Interviewer: The target is the IDEAL domain-containing protein from Bacillus: MRNIVEGDWVEALGEVDRRMFHISGYVVKISEGEILVKTTKGKYTAVPKHWVKNLDVTITKDELKALIDLSLDIKDEHLFRMCVRDLQALQDK

The starting nanobody, numbered sequentially along its chain, is: EVQLAESGGGLVEPGGSLRLSCAASGRTFLITEMGWGRQAPGKQRELVATINRIGETNYVDSVKGRFTISRDNAKNTVYLQMNSLKPEDTAVYYCNAEILISDYGSYESWGQGTQVTVSS

Co-folded model of the target and the binder:
């Protein structure tokens, strides 16, 4: 993933205490280990940098599920991880 | 989880001042906004002051000009400076933190409260 800069539109996905967080917005400030994001609802929240996903996906949920099944059948870990990441982004929207 | 601990309540005469403090602990990076609510006997709890991560504040009309909220992000602590106190400010004051989950979901954490009594 390229370096995050102020003004980037980001999606961040994380889990704390079995709760999934999905934060989208643009980067207002960058600090060591975290970024401050302004959401479309005008809220300011900090997220760890490792939660950030730079995702530009036009594939449907059904297509992603089919690719996940394929990745398990052929034991392709890279494809599996990419598809699960993308599917989570779509379901949280 | 986020835990909130209030302090600074007490008994004060009308016109007096008090400063409330609230320390947040636990997973404090989750906190989007902090604030103070109060609940007087027989009334519903109401938020009276809030402050977000960039320092923007909001107050209810009944406390504007008398109460000031501030935040020390490094200490995860918020303060409520209460000046020109009136008997109608008598209430239990609760620290509040909002945690944003997604674009359309959030939850709140509340402290256990600190009593403020304004009486002659």
């Amino acid at each position: 993933m390229r370096n995050i800069v102020e003004g980037d539109w980001v999606e961040a996905l994380g889990e704390v205490d079995r709760r999934m967080f999905h934060i989208s917005g643009y980067v207002v400030k960058i600090s060591e280990g975290e970024i401050l994001v302004k959401t479309t609802k005008g809220k300011y929240t900090a997220v760890p940098k490792h939660w950030v996903k730079n995702l530009d996906v036009t594939i449907t949920k059904d297509e992603l599920k089919a690719l996940i099944d394929l990745s398990l059948d052929i034991k392709d870990e890279h494809l599996f991880r990419m598809c699960v990441r993308d599917l989570q982004a779509l379901q949280d929207k | 989880e986020v835990q909130l601990a209030e302090s600074g309540g007490g008994l004060v005469e009308p016109g007096g001042s008090l400063r409330l403090s609230c320390a947040a602990s636990g997973r404090t990076f989750l906190i989007t906004e902090m604030g103070w609510g109060r609940q007087a006997p027989g009334k519903q709890r109401e938020l009276v002051a809030t402050i977000n991560r960039i320092g923007e504040t909001n107050y209810v009309d009944s406390v504007k000009g008398r109460f000031t909220i501030s935040r020390d992000n490094a200490k995860n602590t918020v303060y409520l400076q209460m000046n020109s106190l009136k008997p109608e400010d008598t209430a239990v004051y609760y620290c509040n933190a909002e945690i944003l989950i997604s674009d359309y979901g959030s939850y709140e954490s509340w402290g256990q409260g600190t009593q403020v009594t304004v009486s002659s």

Designer: Every structure and outcome here comes from computer prediction, with nothing measured in an experiment.

Interviewer: What does T32Y/Y104W do?

Designer: Predicted affinity falls sharply. The binder's Thr32, in CDR1, only grazes target Lys43, Tyr44 and Thr45, while its Tyr104, in CDR3, has no consistent contact. With both enlarged, no reliable pose emerges, so the cause is unclear.

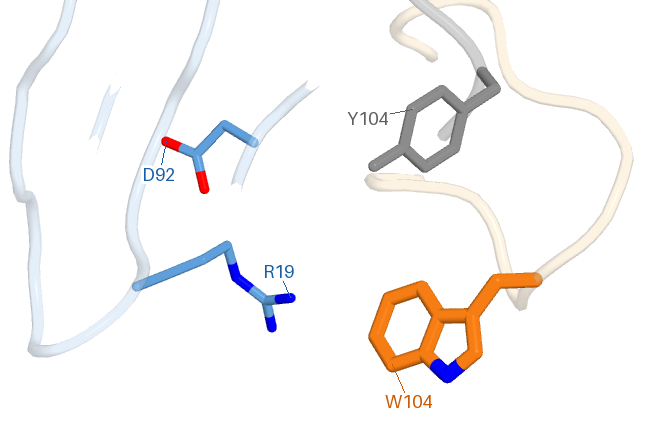
Y104W overlaid on the parent pose near target Arg19 and Asp92, with the old side chain gray, the new one orange and target residues blue. In every panel, a dashed line is a polar contact in that particular model; the text follows the consensus of the predictions, so the two can differ.

Interviewer: And S102R/D103Y, in CDR3?

Designer: It brings a large predicted loss. Binder Ser102 and Asp103 originally sit lightly against the target strand around His22. The bulkier pair may not fit there, but the variant's placement is too uncertain to tell.

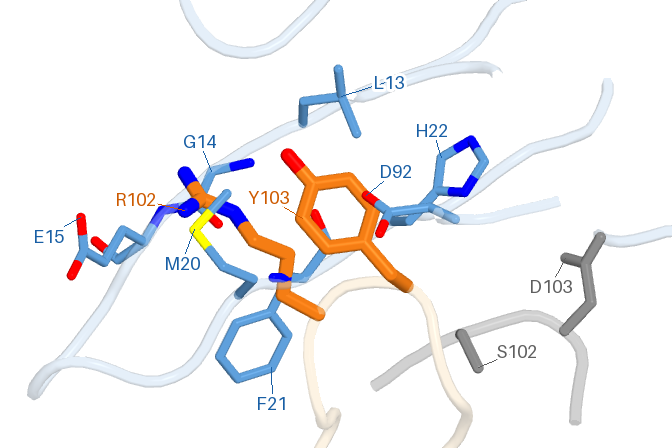
S102R/D103Y overlaid on the parent pose, with target residues including Met20, Phe21 and His22.

Interviewer: What about T32A/S102N/Y107R?

Designer: It is predicted to bind far more weakly, again without a dependable pose. Binder Tyr107, in CDR3, rests against target Arg19 in the parent sequence. An arginine there could repel that positive charge, though the other substitutions may contribute.

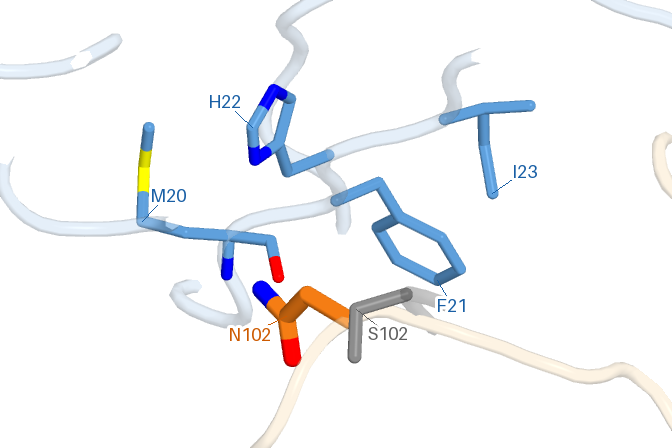
S102N overlaid on the parent pose beside target Met20, Phe21, His22 and Ile23.

Interviewer: How does F29Y/L30Y fare in CDR1?

Designer: It badly underperforms in silico. Binder Phe29 lies against target Pro48 and Trp51; Tyr29 keeps Pro48 but trades Trp51 for Glu34 and Val47. Binder Leu30 covers target Val16 and Phe21, whereas Tyr30 leaves Val16, reaches Ile23, Val47 and Trp51, and hydrogen-bonds through its backbone to Thr45 and Ala46. Binder Arg53 also loses its salt bridge to target Glu34, so the new contacts may come at their neighbors' expense.

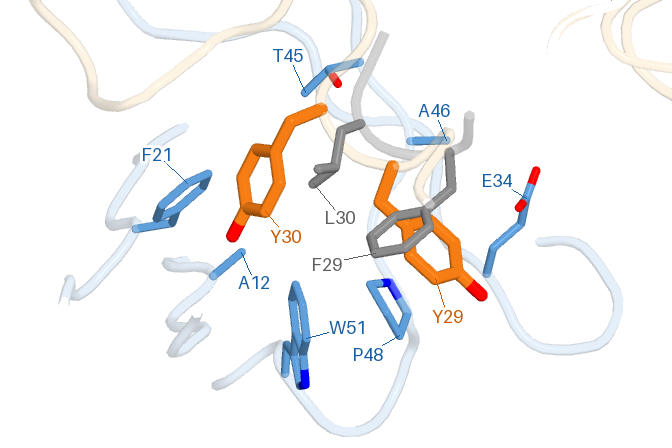
F29Y/L30Y among target residues including Phe21, Glu34, Pro48 and Trp51.

Interviewer: And L30Y/S102H/Y107F?

Designer: Predicted affinity falls. Binder Tyr30 makes the same exchange of contacts, and the bridge to target Glu34 disappears again. Binder His102 and Phe107 behave much like the residues they replace, which makes Tyr30 the likeliest suspect.

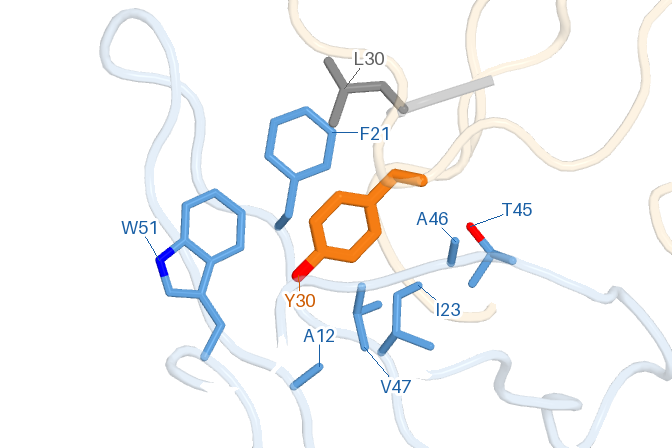
L30Y with target residues including Phe21, Ile23, Val47 and Trp51.

Interviewer: What happens with T32S/I54V?

Designer: It is predicted to bind more tightly and becomes the parent sequence. Each substitution trims one carbon. Binder Ser32 still brushes target Tyr44 and Thr45, Val54 in CDR2 keeps the contact with Tyr44, and the binder's Leu100 now meets target Lys43. Slightly smaller side chains may let the loops settle against this strand.

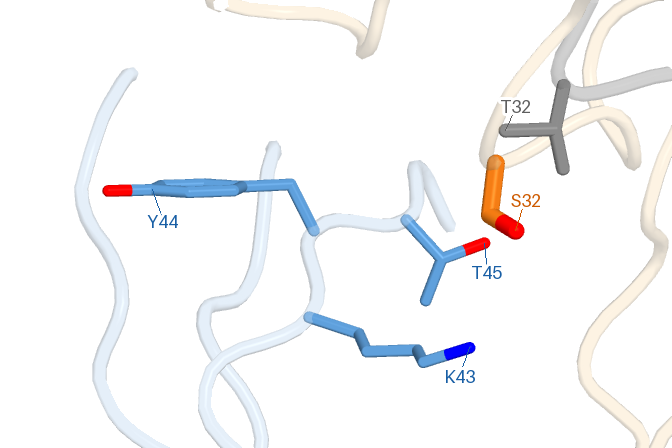
T32S beside target Lys43, Tyr44 and Thr45.

Interviewer: Where does R53L/D103N lead?

Designer: To a predicted gain, so both are carried forward. In CDR2, binder Leu53 covers target Leu36, Tyr44 and Thr45 as arginine did, without bringing a charge to that largely nonpolar patch. Binder Asn103 keeps aspartate's hydrogen bond to the backbone of target Ser24 and adds close contact with Ser24 and Thr39. Neutral side chains may suit both sites, but their shares cannot be separated.

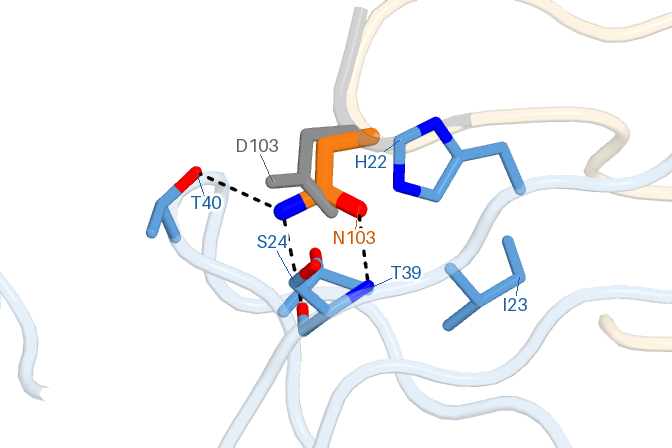
D103N near target His22, Ile23, Ser24, Thr39 and Thr40.

Interviewer: What about Y104D/E108D?

Designer: Predicted affinity is essentially unchanged, and the parent sequence stays. Binder Tyr104 by now leans on target Lys41, and aspartate replaces that contact with a salt bridge, perhaps an even trade. Binder position 108, also in CDR3, has no lasting contact either way.

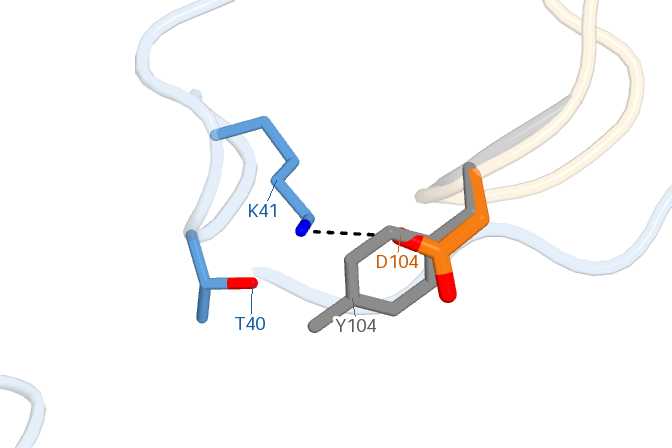
Y104D beside target Thr40 and Lys41.

Interviewer: And S102A/N103D?

Designer: The pair is predicted to diminish binding greatly. Binder Ala102 skims target His22 and Ile23 as serine did. Asp103 hydrogen-bonds to target Ser24 but loses asparagine's snug fit against Ser24 and Thr39, and binder Ile101 loses contact with target Phe21. That fits a preference for asparagine at 103, although removing the hydroxyl at 102 could also matter.

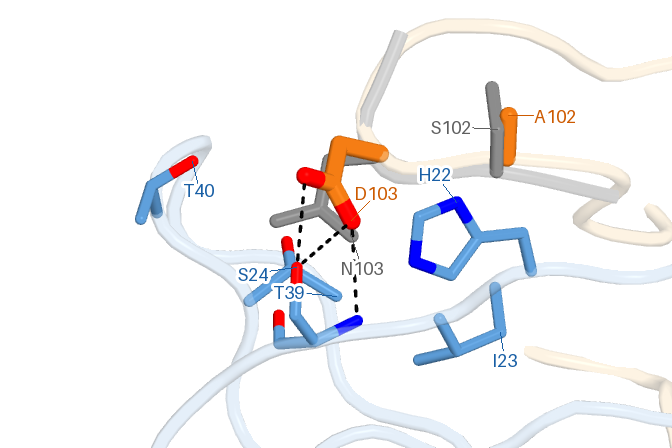
S102A/N103D with target His22, Ile23, Ser24, Thr39 and Thr40.

Interviewer: How does L100Y/Y104F do?

Designer: It is predicted to bind more weakly. Binder Leu100, in CDR3, sits against target Lys43 and Thr45; tyrosine leaves Thr45 and extends toward Ile23, Thr39 and Lys41. Binder Asn103 loses its hold on target Ser24 and Thr39, possibly displaced by that ring, and Phe104 no longer reaches Lys41.

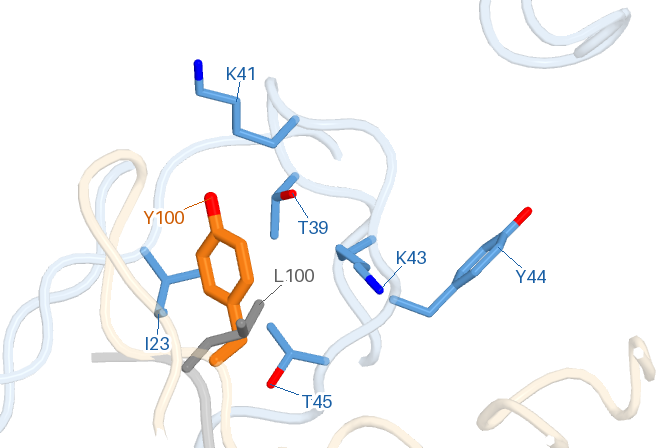
L100Y among target residues including Ile23, Thr39, Lys41, Lys43 and Thr45.

Interviewer: What does S32P/Y107W change?

Designer: Predicted affinity drops steeply. Binder Pro32 and Trp107 keep their predecessors' partners, target Thr45 and Arg19. However, binder Arg27 and Leu30 lose contact with target Val16, and Ile101 with Arg19. A stiffer CDR1 or a wider ring might disturb that edge of the interface.

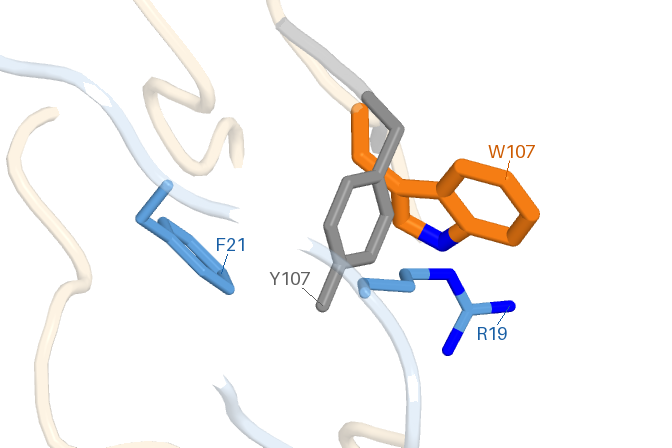
Y107W beside target Arg19 and Phe21.

Interviewer: And S102T/Y104D/G105D?

Designer: It outperforms in silico and becomes the parent sequence. Binder Asp104 swaps tyrosine's contact with target Lys41 for a salt bridge, but that brought no predicted gain alongside E108D. Thr102 still only grazes target His22 and Ile23, and position 105 stays without a regular partner. The contacts leave the gain unexplained, though threonine and the loss of a flexible glycine might steady CDR3.

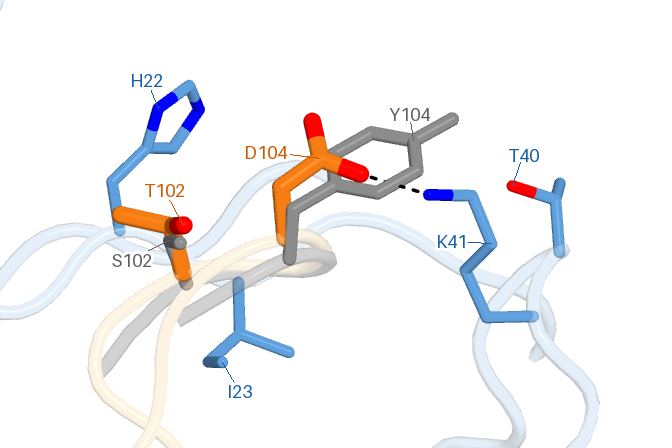
S102T/Y104D with target His22, Ile23, Thr40 and Lys41.

Interviewer: What about R27A/V54G?

Designer: That gives a predicted loss. Binder Arg27, in CDR1, lies against target Val16 and forms a salt bridge with Asp17, while alanine merely brushes Val16. Glycine at binder position 54 gives up most of valine's contact with target Tyr44. Either could account for the result.

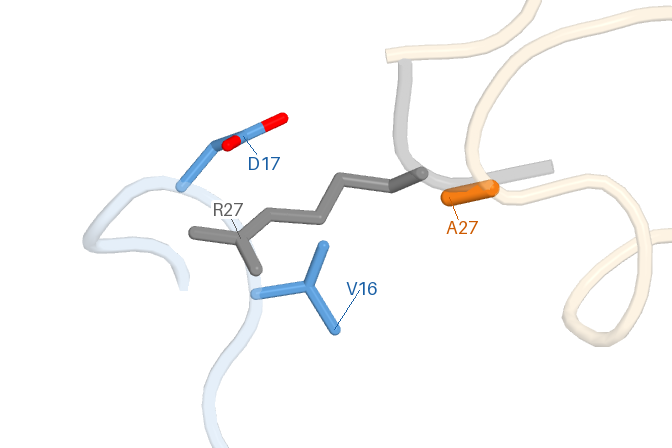
R27A beside target Val16 and Asp17.

Interviewer: How does N52D/I101V/D104E compare?

Designer: Predicted binding holds about level, so the parent sequence remains. Binder position 52, in CDR2, hardly meets target Tyr44 either way. Val101 keeps isoleucine's contact with target Arg19 and its backbone hydrogen bond to His22, and adds Phe21. Glu104 loses the Lys41 salt bridge, so that bridge is either dispensable or compensated for.

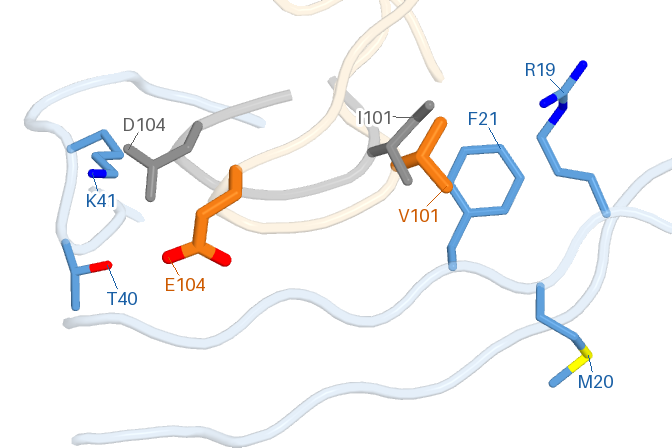
I101V/D104E with target Arg19, Met20, Phe21, Thr40 and Lys41.

Interviewer: And I99T/N103Y?

Designer: It is predicted to bind much more weakly, and the pose shifts. Binder Thr99, in CDR3, still meets target Phe21, but is more polar than isoleucine. Tyr103 abandons the hydrogen bond to target Ser24 and lies against Thr39 and Lys41. CDR1 also loses contacts with target Asp17, Phe21 and Thr45, suggesting that the disruption spreads.

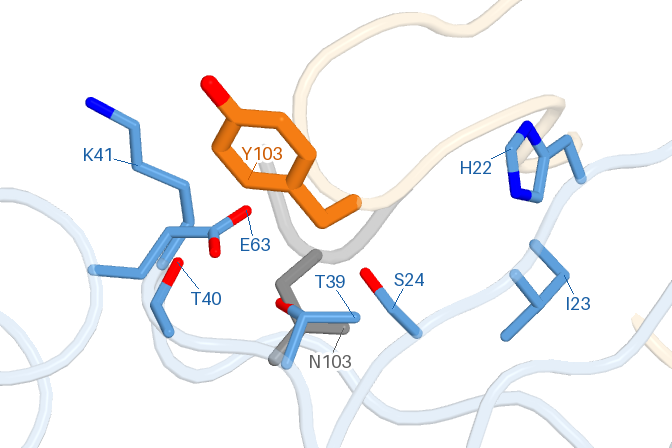
N103Y among target residues including Ser24, Thr39 and Lys41.

Interviewer: What happens with L30Y/E56D?

Designer: Predicted affinity falls a long way. Binder Tyr30 again leaves target Val16 for the region around Ile23 and Trp51, now also hydrogen-bonding to the backbone of Ala12. The binder's Arg27 bridge to Asp17 disappears, as do its Ser32 contact with Thr45 and Ile101 contact with Arg19. Asp56, in CDR2, loses only a faint touch on target Tyr44. Every Tyr30 variant underperforms in silico, which implicates the ring, though it never appears alone.

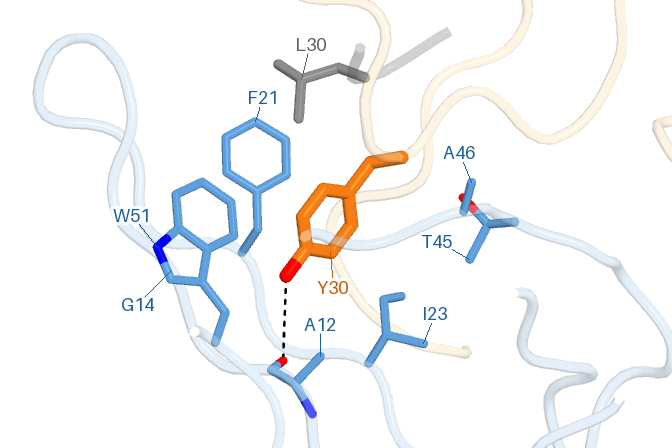
L30Y with target residues including Ala12, Phe21, Ile23 and Trp51.

Interviewer: Which design comes out best overall?

Designer: The one combining T32S/R53L/I54V/S102T/D103N/Y104D/G105D, which has a confidently modelled interface and is predicted to bind far more tightly than the start.

Its sequence is: EVQLAESGGGLVEPGGSLRLSCAASGRTFLISEMGWGRQAPGKQRELVATINLVGETNYVDSVKGRFTISRDNAKNTVYLQMNSLKPEDTAVYYCNAEILITNDDSYESWGQGTQVTVSS

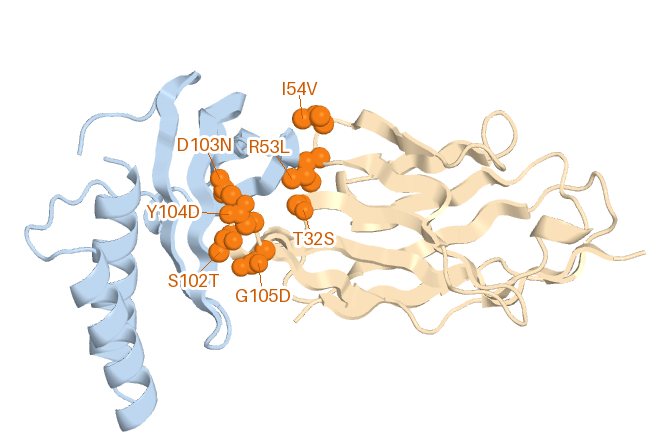
The final complex, with the target pale blue, the binder pale orange and side chains that differ from the start as orange spheres.

Interviewer: What does this target want from a binder?

Designer: The predictions favor moderately sized nonpolar side chains against its strands: binder Leu30 and Ile99 on target Phe21, Leu53 and Val54 on Tyr44, Leu100 on Lys43 and Thr45, and isoleucine or valine at 101, whose backbone pairs with His22. The binder's Phe29 and Tyr107 supply rings against target Pro48 and Arg19, and a small Ser32 fits beside Thr45.

Among polar contacts, they favor a neutral binder Asn103 bonding to the backbone of target Ser24. The best design also pairs its Arg27 with target Asp17, Glu98 with Lys43, and Asp104 with Lys41, though the last seems less important.

They disfavor variants with tyrosine at binder positions 30, 32, 100 or 103, proline at 32, or the side chains at 27 and 54 stripped back. Since these substitutions all come in combinations, each preference is an inference, but extra contacts from a bulky side chain repeatedly accompany lost contacts elsewhere and weaker predicted binding.